User: How does a nanobody grip a mostly helical surface where greasy side chains, which favor burial, lie beside charged ones, which need water or a polar partner? The target is an excisionase from Megasphaera, possibly just one domain of it.

Target sequence: MANIPDIKVKIVYDSMPELITVPELAKKLKTSQGFVHKLIQLKMLPAINFGRYPRVSKFKLNEFLEYYEGKDLVALVKAAERNTDNENKD

Starting nanobody: EVQLVESGGGVVQPGRSLRLSCAASGFEIGLFFMHWVRQAPGKGLEWIGNINPILTTDYNPSLKSLVTISRDDSTNTLYLQMNSLRAEDTAIYYCARPRQGGDELAYWGKGTLVTVSS

Co-folded model of the target and the binder:
Amino acid sequence: MANIPDIKVKIVYDSMPELITVPELAKKLKTSQGFVHKLIQLKMLPAINFGRYPRVSKFKLNEFLEYYEGKDLVALVKAAERNTDNENKD
Amino acid sequence: EVQLVESGGGVVQPGRSLRLSCAASGFEIGLFFMHWVRQAPGKGLEWIGNINPILTTDYNPSLKSLVTISRDDSTNTLYLQMNSLRAEDTAIYYCARPRQGGDELAYWGKGTLVTVSS
């Protein structure tokens, strides 16, 4: 009873770049699209510009999640916004 | 008040290594692309590289094999490791920061002088 098929080509989707849109990011992060736009505008989440529509690679999203694990992302965004406010007063 | 203070410069023999520090205050260093830039005597500014908020580095291709940028968020400090130093690496080394979310370097330290000499 030899039932071992040929080794199927295992498509490793993680090895291929996948570009993720803001609506998809918002779903994955369980947050608003507005918050995702802030992360990108503040350059806290690196993105590729497709004209007016940023894209984030799966690999950069994974690095982002790894780096911010255990950190208060909302507080960091508020700190970044305060930097913007202070810079505008200068 | 945003301040950037470089240190660790001095006179060093060719072939040696040197690590420069940039102490930041008035902001959280991990929220910015932080840059190193140098200026050799009588020459223009030369970009060395940067480190982004999630610790990804990018380097001037001509210097990539000789330099390493790192960051310590707990001490709010940026580092530049330089190896195999040559006379042509003699320069004032600056750390610099853009505006939040911006691309143009807006805040600079006073620089630290590195002299590579026998």

Advisor: It has to match each patch with suitable chemistry. Every structure and binding outcome here is a prediction from modeled complexes, not a measurement. Numbering is sequential along each chain, without an antibody scheme.

At the start, the binder's CDR1 loop covers a nonpolar patch around target L76, CDR2 lies against target F64, Y67 and Y68, and CDR3 meets the charges of target K43 and E87. This nanobody is the working design until another outperforms it.

User: What does L31V do in CDR1?

Advisor: Predicted affinity falls sharply. Binder L31 rests against target M44, L76, A79 and A80, and with valine there is no reliable bound arrangement. Valine is also hydrophobic, but it is shorter and branches nearer the backbone, so it may fail to reach across the patch.

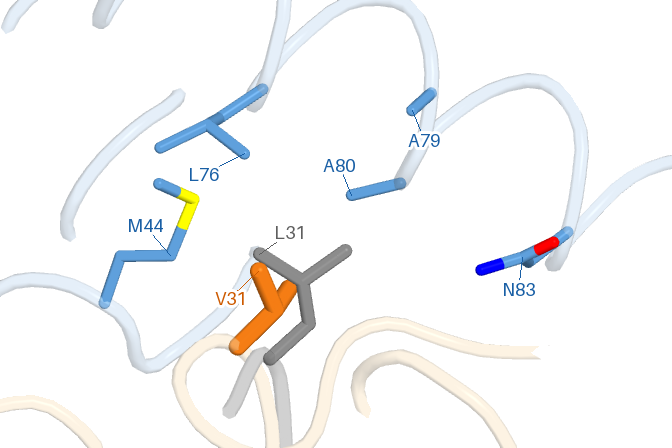
L31V near target M44, L76, A79 and A80, with the old side chain gray, the new one orange and target residues blue. Dashes in these pictures mark polar contacts in a single prediction; the text follows the consensus of the predictions, so the two can differ.

User: What about E28T+L55P?

Advisor: This design is expected to be a much weaker binder. E28 in CDR1 only grazes target L76 and A79, while L55 in CDR2 leans on target Y67. The variant's placement is uncertain. Proline could distort CDR2 and sacrifice that packing, but the two substitutions' effects cannot be separated.

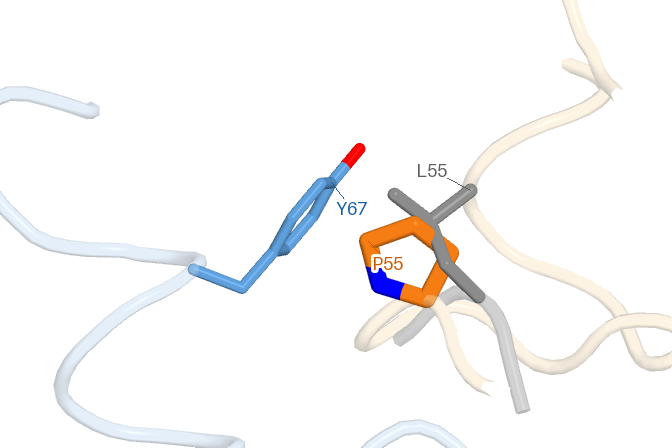
L55P beside target Y67.

User: And L31N?

Advisor: It underperforms badly in silico, leaving no trustworthy complex. Asparagine is close to leucine in size, but its amide would probably give up water without finding good partners on the nonpolar patch around target L76.

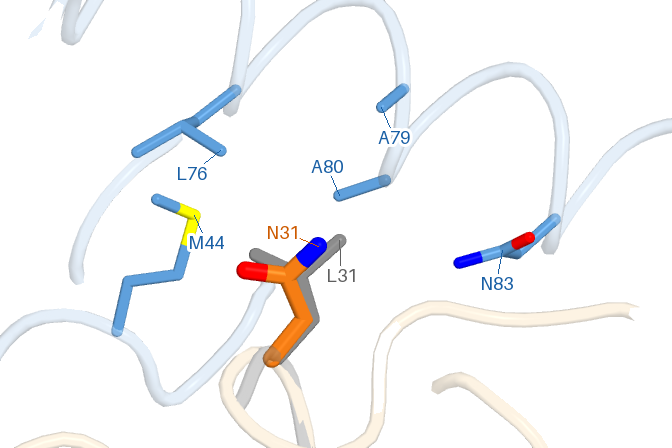
L31N laid onto the working design's pose, near target M44, L76, A79 and A80.

User: How does R99G fare in CDR3?

Advisor: Computed binding goes far down. Binder R99 lies along target E87 and hydrogen-bonds to its backbone. Glycine removes the side chain and adds flexibility, either of which might explain why the nanobody has no clear position on the target.

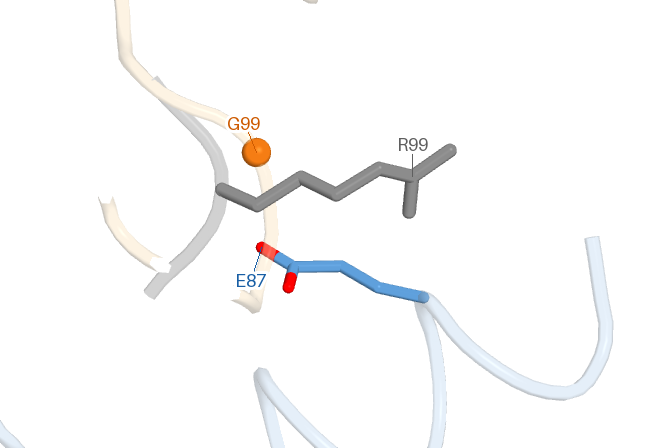
R99G overlaid on the working design's pose, beside target E87.

User: What happens with N52P+R99P?

Advisor: The pair is predicted to impair binding. N52 in CDR2 brushes target P46, whereas P52 makes no steady contact. Binder P99 only skims target E87, losing arginine's hydrogen bond and packing. Binder P53 also loses its packing with target M44, and binder I54 with target Y67 and Y68, which suggests that CDR2 shifts. Neither substitution is kept.

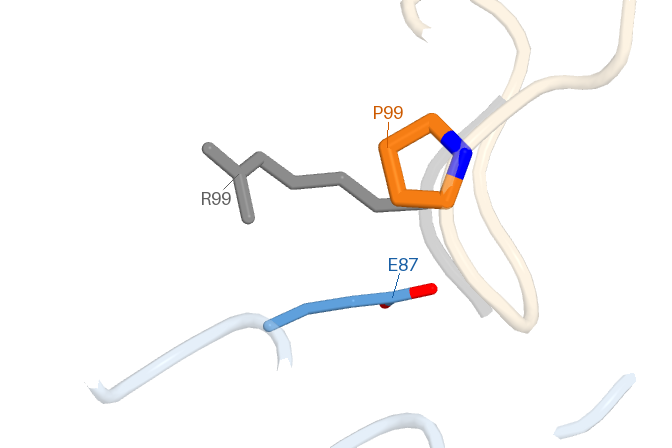
R99P next to target E87.

User: What does Y107S change?

Advisor: Predicted affinity drops steeply. In CDR3, the Y107 ring sits against target E87. The serine variant cannot be placed with confidence; a plausible reading is that a hydroxyl on so short a side chain cannot replace the ring's reach and surface.

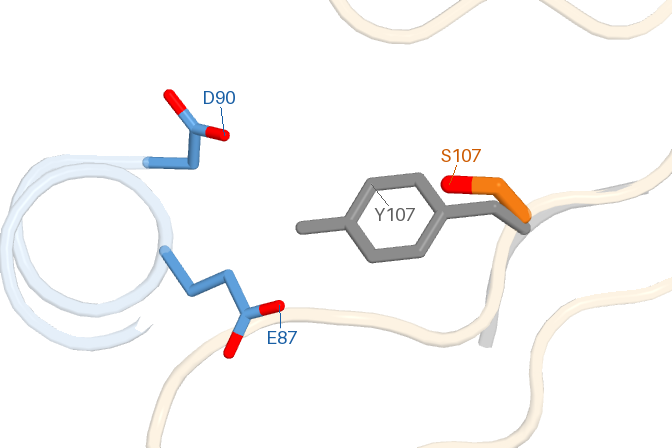
Y107S superimposed on the working design's pose, with target E87 and D90.

User: And R99S?

Advisor: It too is expected to be a far weaker binder, with no dependable model of the complex. Serine is less flexible than glycine yet fares similarly, which points toward the loss of arginine's contacts with target E87, beyond any loosening of the loop.

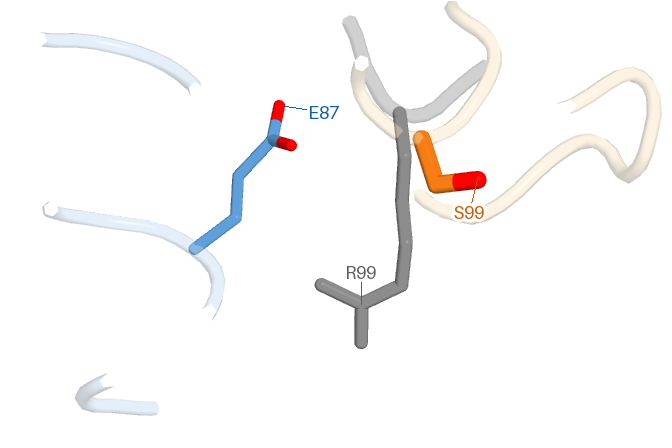
R99S laid onto the working design's pose, beside target E87.

User: How about Q100Y+G101E?

Advisor: Together they are predicted to impair binding severely. Q100 in CDR3 fits against target L42, A80 and N83, hydrogen-bonds to N83 and the L42 backbone, and bonds to target E87 through its own backbone. Binder G101 lightly touches target Q41, L42 and K43. The new contacts are unresolved. Tyrosine may disrupt the amide's network, though the added negative charge could also contribute.

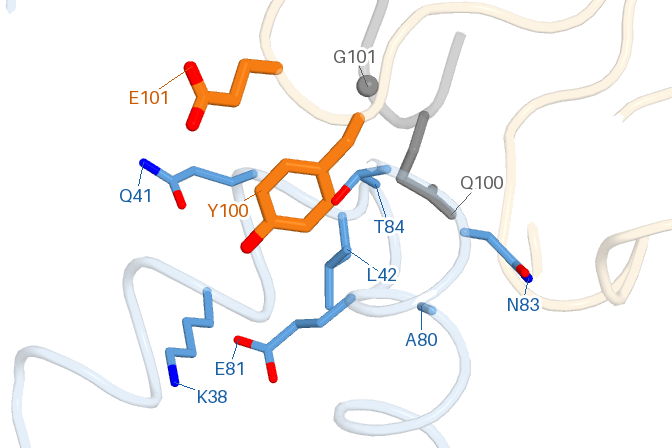
Q100Y+G101E among target Q41, L42, A80 and N83.

User: What does G101Y do by itself?

Advisor: Computed binding goes down heavily. Glycine's faint contact with target Q41, L42 and K43 gives way to an uncertain complex. The contacts do not explain this, although a broad, rigid ring may be awkward here.

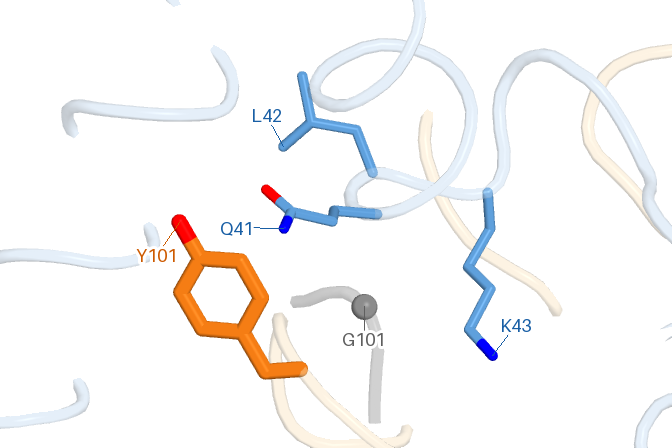
G101Y near target Q41, L42 and K43.

User: What comes of L31A+L55W?

Advisor: The design underperforms by a wide margin in silico and has no convincing bound position. Alanine would cover less of the patch around target L76, while tryptophan might crowd target Y67, where binder L55 rests. Either could be responsible.

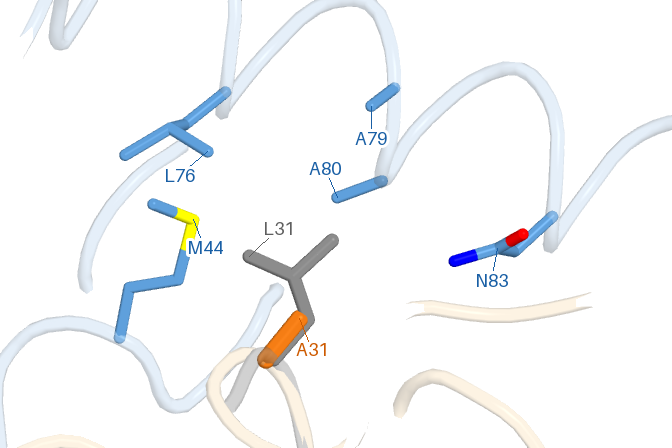
L31A overlaid on the working design's pose, with target M44, L76, A79 and A80.

User: And L55K alone?

Advisor: A much weaker binder is expected. Leucine offers target Y67 a compact nonpolar surface, whereas the lysine variant yields no reliable interface. Lysine can interact favorably with aromatic rings, but here its charge and flexibility seem a poor exchange.

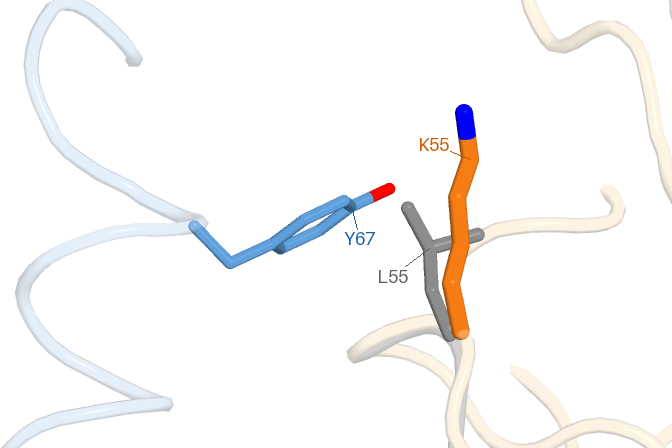
L55K beside target Y67.

User: What about R97V+P98Y in CDR3?

Advisor: Predicted affinity falls a long way, so the starting nanobody remains the working design. Binder R97 forms a salt bridge with target E87, which binder P98 scarcely touches. The variant's docking is unclear. Valine cannot supply that charge pair, and replacing proline may reshape the loop, but neither effect is isolated.

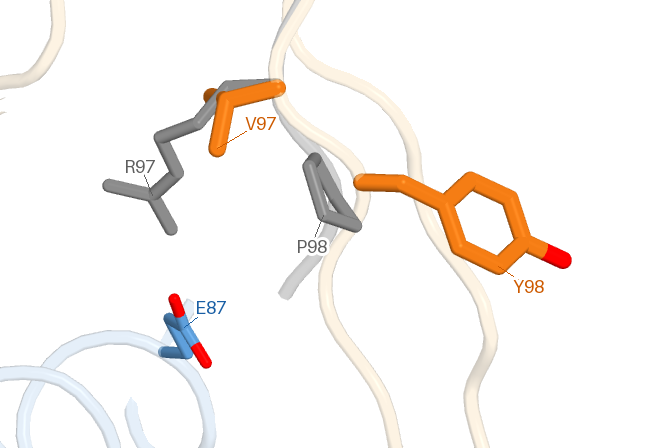
R97V+P98Y superimposed on the working design's pose, near target E87.

User: How does N52S+I54M fare in CDR2?

Advisor: It outperforms the start in silico and becomes the working design. Binder S52 has no steady contact, where asparagine grazed target P46. Binder M54 fills the same site as isoleucine, against target P46, E63, F64, Y67 and Y68.

The backbone of binder P53 gains a hydrogen bond to target Y67, while its packing with target M44 disappears. Hydrogen bonds from binder T56 to target K60 and from binder Q100 to the target L42 backbone are also lost. Flexible methionine may let the loop settle better, but serine could share the credit.

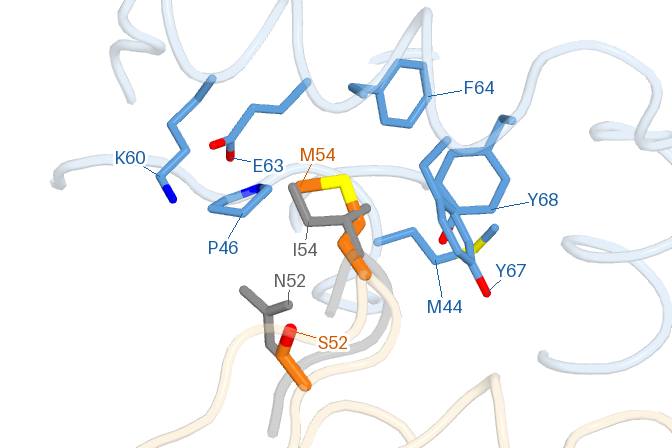
N52S+I54M with target P46, E63, F64, Y67 and Y68.

User: What does F33Y do on that background?

Advisor: Predicted affinity rises, and Y33 joins the working design. Both rings at this CDR1 position lie against target K43, and binder L31 loses its packing with target M44. The hydroxyl may suit the polar surroundings, but no new hydrogen bond appears, so the contacts leave the gain unexplained.

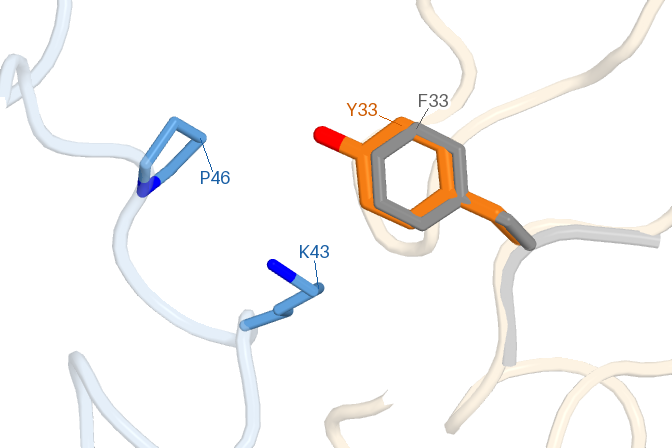
F33Y near target K43 and P46.

User: And L31W?

Advisor: It is predicted to impair binding greatly. Binder L31 now covers target L76, A79 and A80, and tryptophan leaves the complex poorly defined. Since valine and asparagine also fare badly, the patch appears to favor leucine's particular size and shape as well as its hydrophobicity.

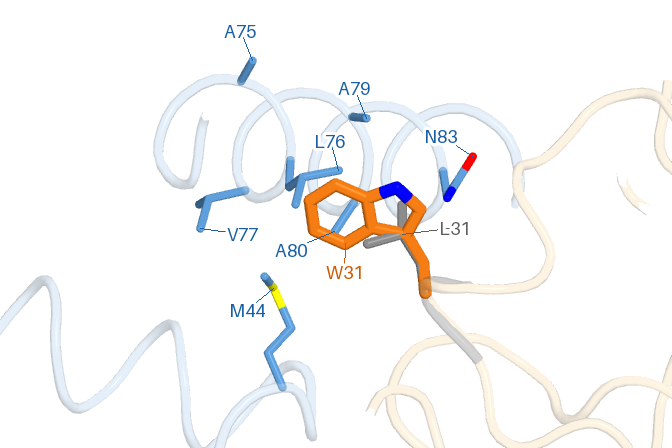
L31W laid onto the working design's pose, near target L76, A79 and A80.

User: What happens with L55G+Q100F?

Advisor: Computed binding goes down sharply, with no credible placement. Glycine removes the side chain that meets target Y67, and phenylalanine cannot reproduce glutamine's hydrogen bond to target N83. Both losses could matter, in unknown proportions.

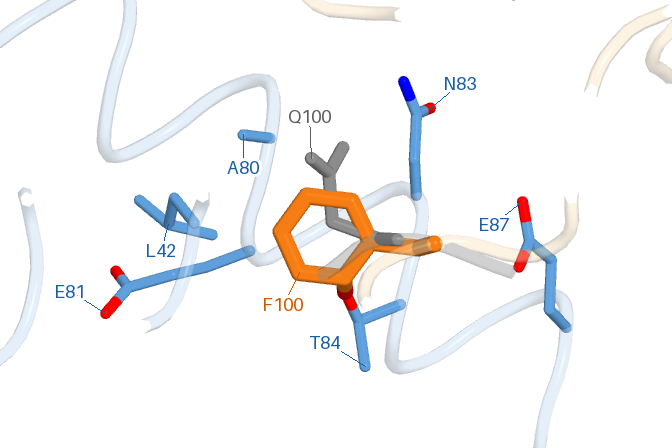
Q100F among target L42, A80, N83 and E87.

User: How about P53W?

Advisor: This design is expected to bind far more weakly. P53 in CDR2 hydrogen-bonds through its backbone to target Y67, and the tryptophan variant's contacts cannot be read reliably. Proline may hold that backbone in a useful shape that a bulky replacement upsets.

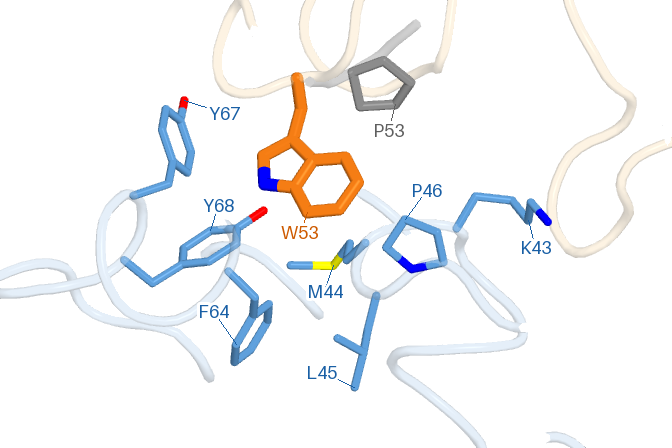
P53W near target M44, P46, F64 and Y67.

User: What does G101R do?

Advisor: It is predicted to improve binding and is carried forward. Where glycine hardly meets the target, binder R101 nestles against target Q41 and L42 and hydrogen-bonds to Q41. Binder Q100 also regains its bond to the target L42 backbone. Arginine's flexible stem and polar tip may fit where tyrosine's ring does not, though G101Y belongs to an earlier background.

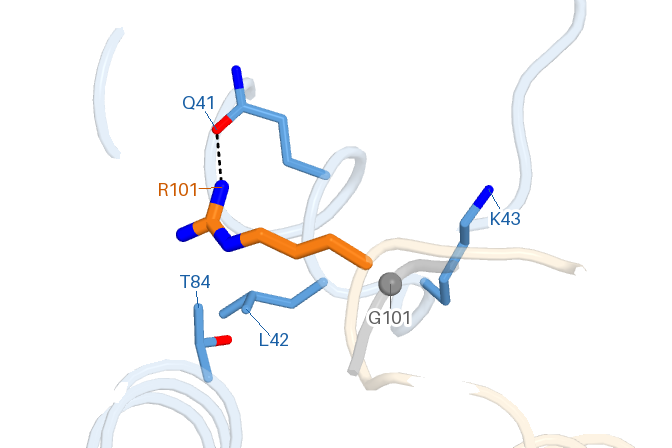
G101R beside target Q41, L42 and K43.

User: And Y33K+Q100Y?

Advisor: The pair strongly underperforms in silico and is set aside. No dependable complex emerges. Lysine would replace the ring against target K43 with a like charge, while tyrosine removes the amide suited to target N83 and the L42 backbone. Either could account for the loss.

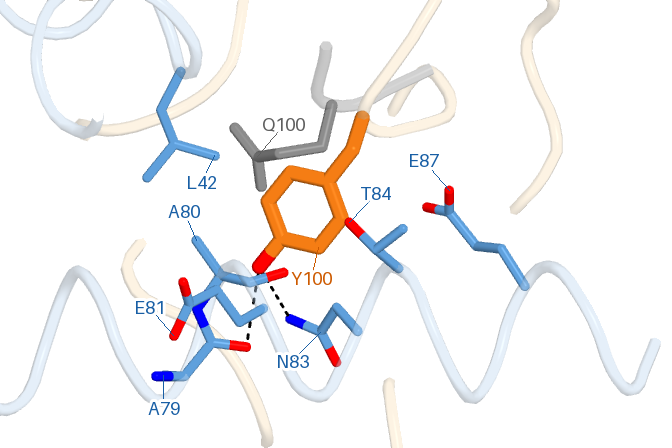
Q100Y among target L42, A80, N83 and E87.

User: Which design is best overall?

Advisor: The one carrying F33Y+N52S+I54M+G101R, whose predicted affinity is far above the start's and whose interface is modeled with confidence. In it, binder Y107 also hydrogen-bonds to target D90. The binder's framework residue R71 keeps its starting hydrogen bond to target Y67, while binder D73 no longer makes one.

Final sequence: EVQLVESGGGVVQPGRSLRLSCAASGFEIGLFYMHWVRQAPGKGLEWIGNISPMLTTDYNPSLKSLVTISRDDSTNTLYLQMNSLRAEDTAIYYCARPRQRGDELAYWGKGTLVTVSS

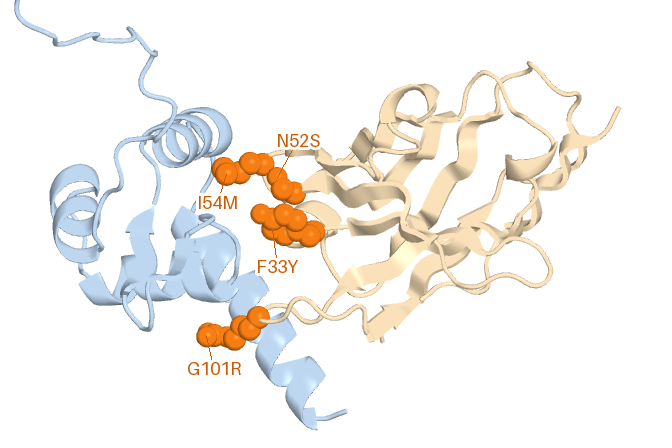
The whole final complex, with the target pale blue, the binder pale orange and the side chains changed from the start as orange spheres.

User: So what does this target want from a binder?

Advisor: The predictions favor well-fitted nonpolar side chains in CDR1 and CDR2: leucine at binder position 31 for target L76, A79 and A80, leucine at 55 and proline at 53 beside target Y67, and methionine at 54, accompanied by serine at 52, for the site around target F64. At binder position 33, they prefer tyrosine to phenylalanine against target K43.

In CDR3, they favor long polar side chains. Binder R97, R99 and Y107 surround target E87, binder Q100 links target L42 and N83, and binder R101 reaches target Q41. Support for binder R97 and Q100 comes only from contacts and paired substitutions, and the salt bridge from binder D103 to target K43 is untested.

In the binder, the predictions argue against resizing L31 or making it polar, putting lysine at 55, trimming R99 or Y107, and placing a bulky aromatic ring at 53, 101 or probably 100.